Side-chain changes in a minibinder against a DUF4332 domain-containing protein

The target, a DUF4332 domain-containing protein from Actinomycetes, is modelled with this sequence: MSNVDAAVSRSCEMAHVENDLARIKGIGPKHAEVLKSIGVDSVKELRHRNAEKLKEMIETRHGKVIGLSVAECEDWISQAKALDS

The starting design is an 83-residue minibinder: SPITDKIVSKIKKIINKIKKKVKKPEDKKKLEKAEKKAEKEPTKKVMLDAIQTMVDIIDEAGLDDELMDEVVEVKVLVKENLP

Backbone model:
């Protein structure tokens, strides 16, 4: 019983950590998939982006993404710069 | 293969740009080692390891955002074209 409980708890933590981008508020599963498709897999990579260029790179690959704005990209990048600093 | 050779060439070009900008000899040595390994063993794993080395050094040294853009683009090529 105790070993099973520990295994379940650890599985939940591993699923959460697998998506490094989920540490950014406003990046849901769909946003994370979009970012990964252009090679941005982590907070470390995200914080080096320029918001206008990031939006452009996304649109080049996916076309217009409804609800995606430079302001949202700026917010994500700002959060990324504050993390792990 | 032609796609593998193209990707190795891109990695070498980016590594050369990073080497010109880093100050620490250990960073240059890490980049040279990653380059040689990717030339010798151009597998997906080795290329992604080299890419991670470049990402880490660009981040730690605070280098140009354009260098990170180039590295990230090569990562997409590796993921899409290599098993």
């Amino acid at each position: 019983m105790s070993n099973v409980d520990a295994a379940v708890s650890r599985s939940c933590e591993m699923a959460h950590v697998e998506n490094d981008l989920a540490r950014i508020k406003g990046i849901g599963p769909k946003h994370a998939e979009v970012l990964k498709s252009i090679g941005v897999d982590s907070v470390k990579e995200l914080r080096h982006r320029n918001a206008e260029k990031l939006k452009e790179m996304i649109e080049t690959r996916h076309g217009k993404v409804i609800g995606l704005s430079v302001a949202e990209c700026e917010d994500w990048i700002s959060q990324a710069k504050a993390l792990d600093s | 293969s032609p796609i593998t050779d193209k990707i190795v060439s891109k990695i070498k070009k980016i590594i050369n740009k990073i080497k010109k900008k880093v100050k620490k000899p250990e960073d240059k040595k890490k980049l040279e080692k990653a380059e040689k390994k990717a030339e010798k063993e151009p597998t997906k794993k080795v290329m992604l390891d080299a890419i991670q080395t470049m990402v880490d050094i660009i981040d730690e040294a605070g280098l140009d955002d354009e260098l990170m853009d180039e590295v990230v683009e090569v990562k997409v090529l590796v993921k899409e074209n290599l098993p």

The site is rich in charged residues. Target helices contribute Lys36, Ile38, Lys44, Glu45, Arg47, His48, Lys53, Met57 and Arg61, and loops supply Gly39, Asp41 and Arg49. The binder meets them with its third helix (Val55, Asp56, Asp59) and its fourth (contacts from Asp65 to Glu80). All structures and outcomes here are computed, so even a plausible effect on binding remains an unmeasured prediction. Each mutant of the binder is made from, and compared with, the best design so far.

With D59N, in the third helix, the modelled interface deteriorates. Asp59 packs against target Lys44, forms a salt bridge with Arg47 and hydrogen-bonds to His48. Asparagine retains all these partners, but the salt bridge becomes a neutral hydrogen bond, which suggests that the charge itself matters.

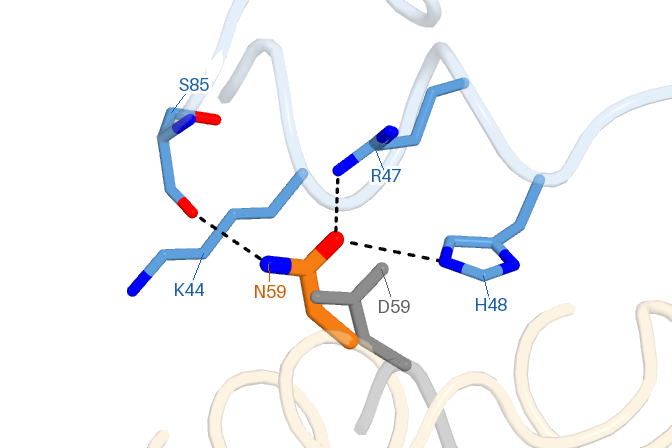
D59N beside target Lys44, Arg47, His48 and Ser85, with the old side chain gray, the new one orange and target residues blue. Throughout, dashed lines are the polar contacts of just the one model drawn; the text counts only contacts that most of the models share.

V55H, one turn earlier, is predicted to be severely damaging. Val55 rests against target Lys44 and Glu45, whereas the histidine mutant cannot be placed reliably on the target. The larger, polar ring may not fit the space.

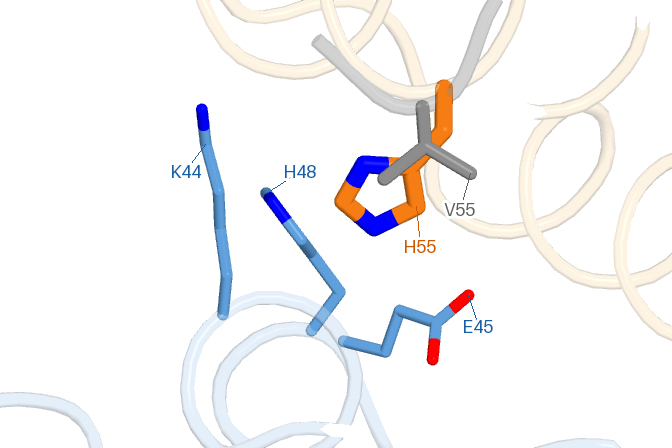
V55H with target Lys44, Glu45 and His48.

V76A, in the fourth helix, is predicted to be tolerated, with little change. Alanine still contacts target Ile38, as valine does, and binder Lys79 gains a hydrogen bond to the backbone of target Lys36. Valine's extra methyl groups seem dispensable, but the mutation is not carried forward.

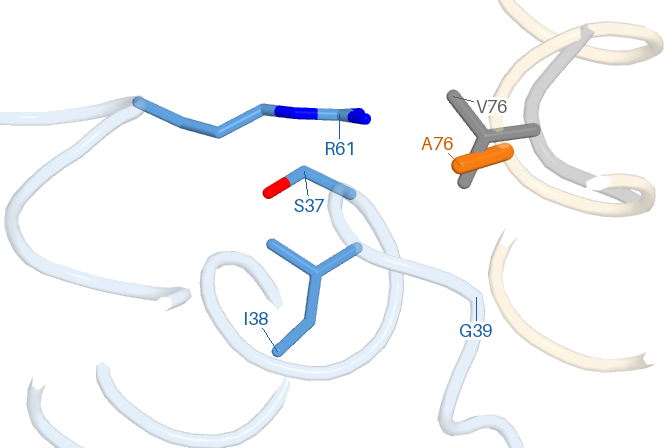
V76A with target Ser37, Ile38, Gly39 and Arg61.

E66K is favored by the calculation and becomes the best design so far. Glu66, early in the fourth helix, forms a salt bridge with target Lys53, while lysine finds no lasting partner. The contacts do not explain the gain.

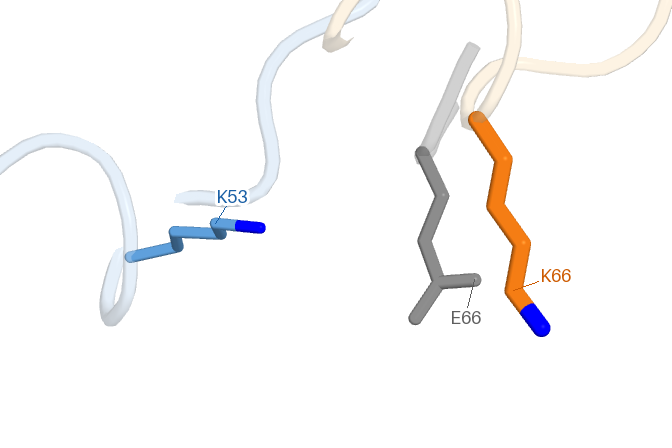
E66K with target Lys53.

For V55I, predicted affinity decreases sharply. Isoleucine lies against target Lys44 and Glu45 just as valine does, although binder Val72 loses contact with Glu45. Taken with the histidine result, this suggests that position 55 has no room for anything larger than valine.

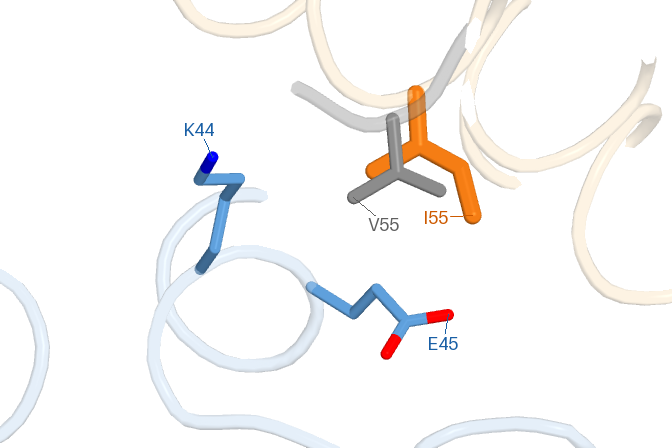
V55I with target Lys44 and Glu45.

E80Q is inferior by the score. Glu80, near the binder's C-terminus, forms a salt bridge with target Arg61, which glutamine only grazes. Since the two side chains are similar in shape, the missing charge is the likely cause.

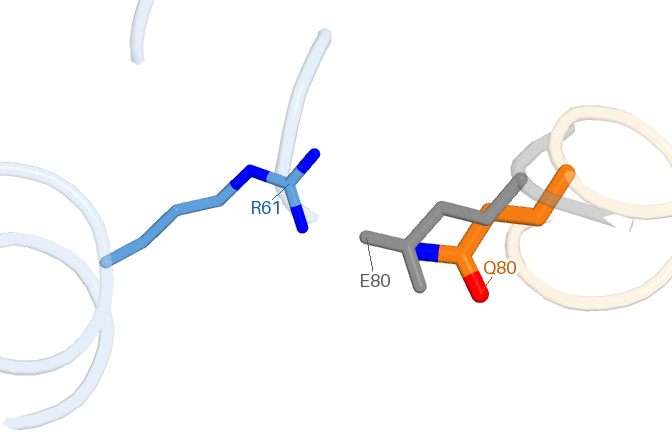
E80Q with target Arg61.

With K79R the modelled interface improves, and the mutation is kept. Late in the fourth helix, arginine preserves lysine's salt bridge with target Asp41 and its hydrogen bond to the Lys36 backbone. Its broad guanidinium group may serve both partners more comfortably. Other shifts could also contribute: binder Asp59 now packs against target His48, and binder Asp65 leaves His48 for Arg49.

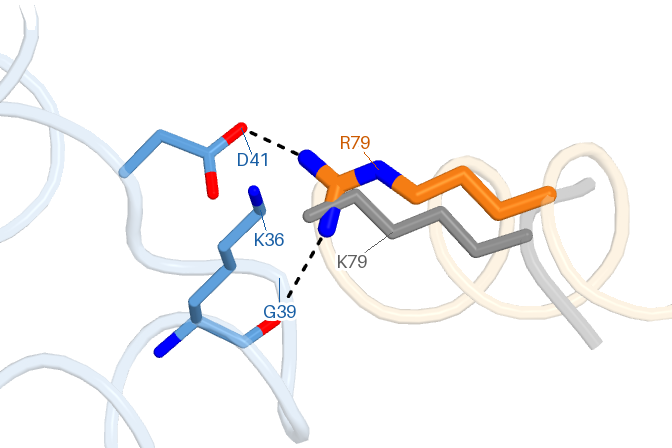
K79R with target Lys36, Gly39 and Asp41.

The reversion K66E leaves predicted affinity essentially unchanged. Glutamate restores the salt bridge to target Lys53, which lysine merely brushes. That bridge seems to be worth little, and lysine's earlier advantage does not reappear in this background. Lys66 stays.

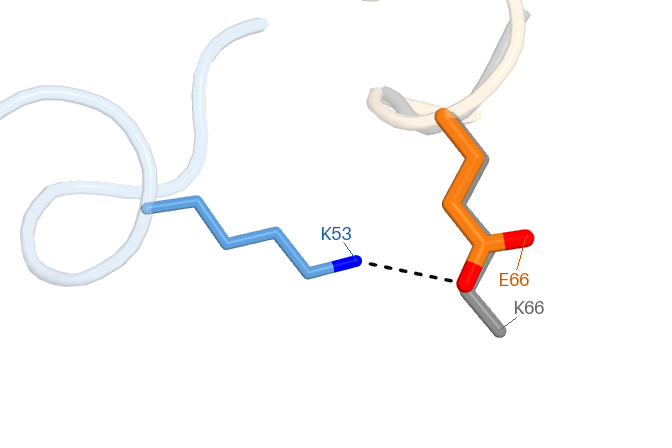
K66E with target Lys53.

E80L is disfavored by the calculation. Leucine gives up the salt bridge and scarcely reaches target Arg61, while binder Asp65 loses its packing against target Arg49. Neither a polar nor a hydrophobic neutral residue replaces glutamate, which again points to charge.

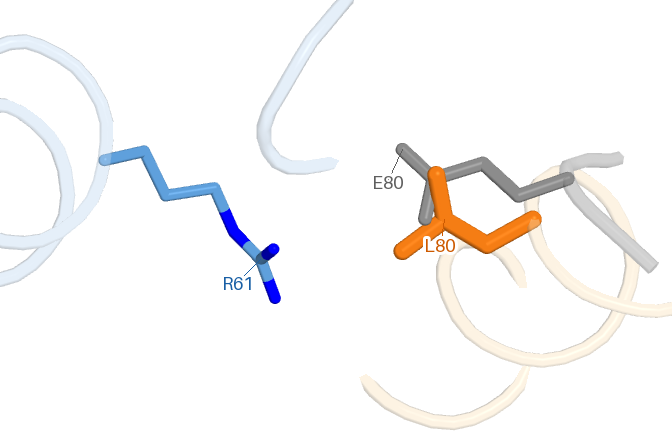
E80L with target Arg61.

R79D causes a steep decrease in predicted affinity. Arg79 links target Asp41 and the Lys36 backbone, but with aspartate no dependable binding arrangement emerges. A short acid cannot donate the same hydrogen bond and probably repels Asp41.

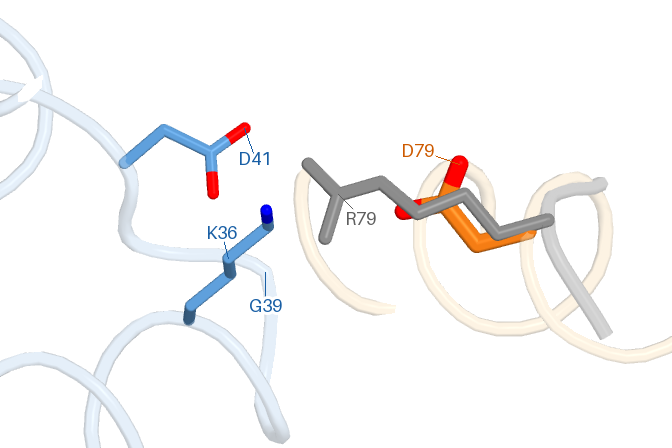
R79D, laid onto the earlier design's pose, with target Lys36, Gly39 and Asp41.

R79I is far inferior by the score. Isoleucine loses both polar interactions and makes only glancing contact with target Lys36. Contacts also shift elsewhere, with binder Asp65 returning to target His48 and binder Met68 leaving Glu45. Evidently, avoiding repulsion at position 79 is not enough.

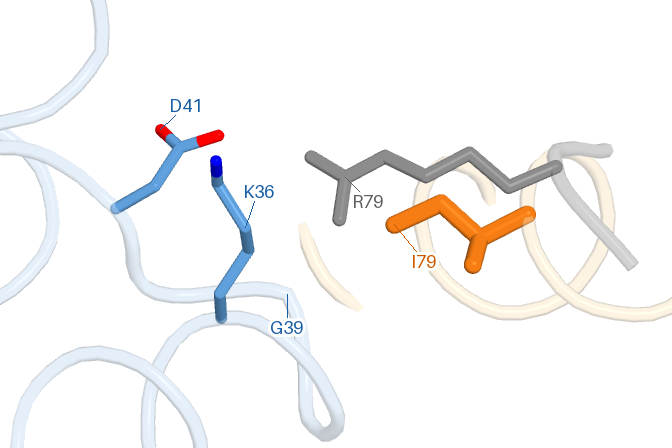
R79I with target Lys36, Gly39 and Asp41.

V72A is predicted to be advantageous and is carried forward. In the middle of the fourth helix, valine contacts target Gly39 and Glu45, and alanine only Gly39. The smaller side chain may let the helix settle more easily against the target loop, though the contacts alone do not show this.

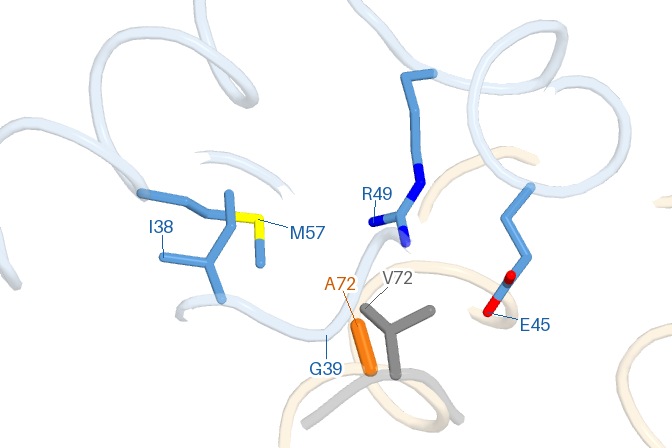
V72A with target Ile38, Gly39, Glu45, Arg49 and Met57.

K75V, one turn further along, is strongly disfavored by the calculation. Lys75 forms salt bridges with target Asp41 and Glu45, packs against Gly39 and hydrogen-bonds to its backbone. Valine has neither the reach nor the charge for this network, which probably explains why the mutant has no convincing placement on the target.

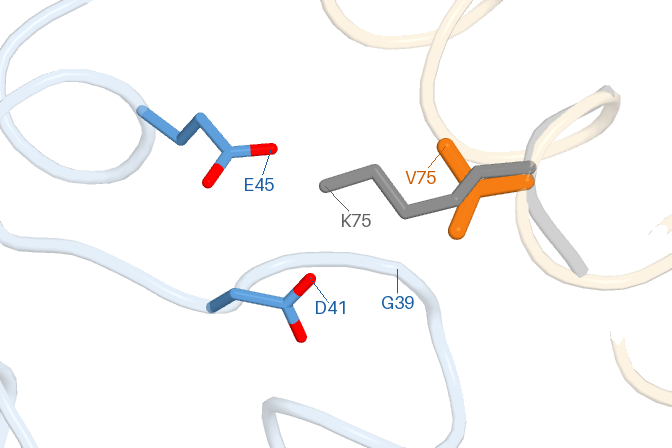
K75V, laid onto the earlier design's pose, with target Gly39, Asp41 and Glu45.

With R79H the modelled interface deteriorates greatly. Histidine keeps no persistent contact where arginine engages target Lys36 and Asp41, and binder Asp69 loses its packing against target Met57. Shorter and mostly uncharged at neutral pH, histidine reinforces the inference that this position needs a long, positive side chain.

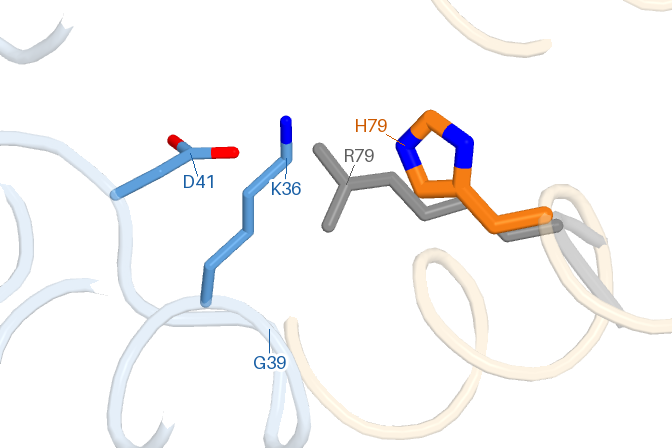
R79H with target Lys36, Gly39 and Asp41.

D59L is predicted to be damaging. Leucine still packs against target Lys44 and His48, but loses the Arg47 salt bridge and the side-chain hydrogen bond to His48. Binder Val55 and Asp56 also disengage from Lys44, and a new hydrogen bond from the binder's Leu63 backbone to His48 apparently fails to compensate. As with asparagine, the carboxylate seems to be missed.

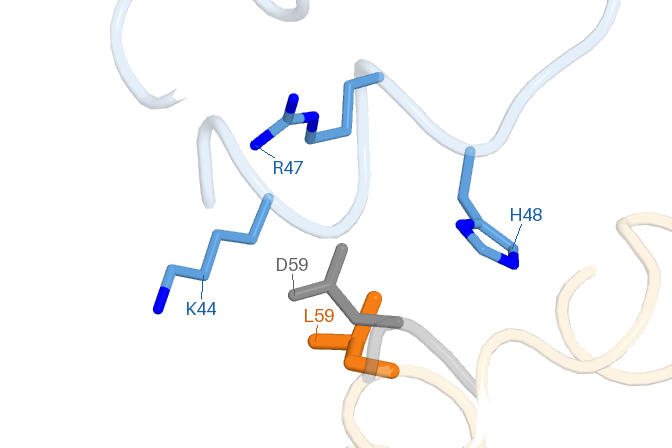
D59L with target Lys44, Arg47 and His48.

G62N makes no appreciable difference to the modelled interface and is not retained. In the loop between the binder's third and fourth helices, glycine and asparagine alike only skim target His48.

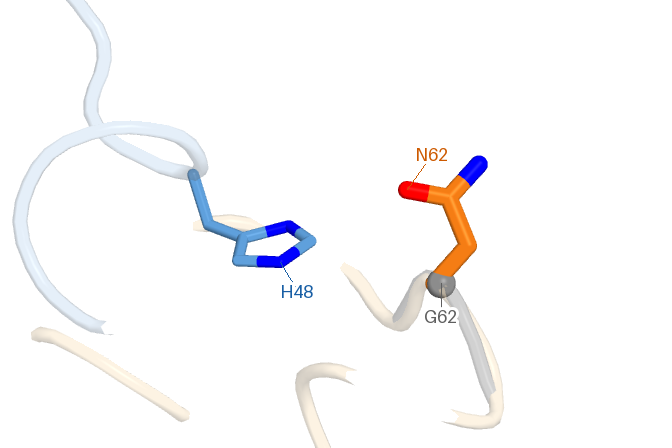
G62N with target His48.

D69E+E73K, in the fourth helix, is superior by the score and is kept. Asp69 forms a salt bridge with target Arg49 and packs against Met57; the longer Glu69 packs against both but loses the bridge. Lys73 reaches Met57, whereas Glu73 has no stable partner. Binder Asp65 now makes the Arg49 salt bridge and engages target Asn50 through packing and a hydrogen bond to its backbone, while binder Met68 loses a backbone hydrogen bond to Arg49. The broader contact may explain the gain, but neither mutation can be credited alone.

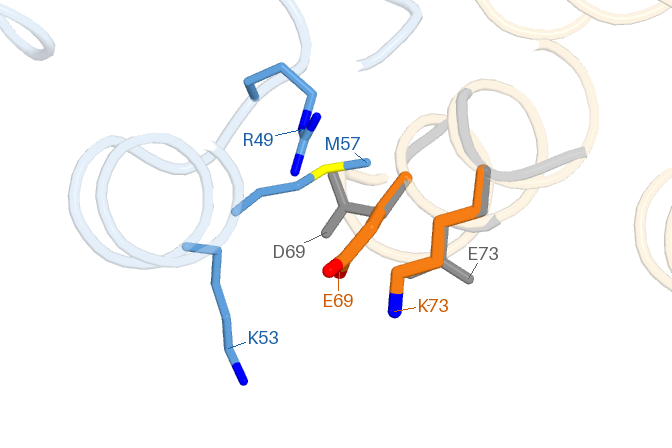
D69E+E73K with target Arg49, Lys53 and Met57.

The best design overall carries E66K+D69E+V72A+E73K+K79R. It is far superior to the starting design by the score, and its interface is predicted with confidence. Its sequence is: SPITDKIVSKIKKIINKIKKKVKKPEDKKKLEKAEKKAEKEPTKKVMLDAIQTMVDIIDEAGLDDKLMEEVAKVKVLVRENLP

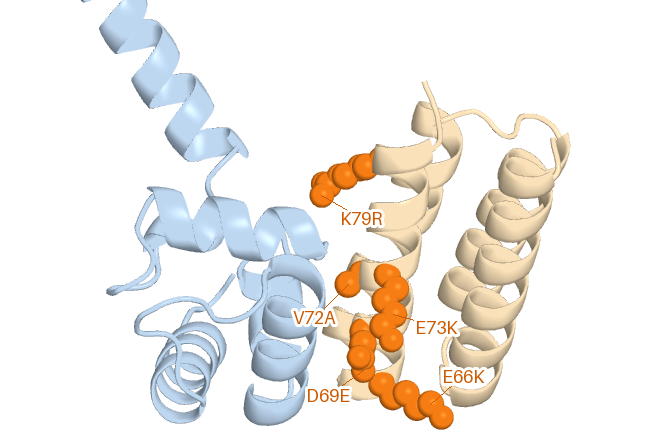
The final complex, with the target pale blue, the binder pale orange and side chains that differ from the start as orange spheres.

Against this target, the predictions favor a binder that matches charge locally. Long, positive side chains at binder positions 75 and 79, lysine and arginine respectively, carry the interface around target Asp41, Glu45 and the backbone of Gly39 and Lys36. Acids are preferred at 59 and 80, opposite target Arg47 and Arg61. Binder Asp56, Asp65 and Met68 also make contacts, but their requirements are untested. The packing positions favor compact residues: valine at 55, alanine at 72, and either at 76. Glu69 and Lys73 are favored as a pair beside target Met57, while positions 62 and 66 appear permissive. The changes predicted to cost most are enlarging Val55 and replacing the long basic residues at 75 or 79, followed by neutralizing Asp59 or Glu80.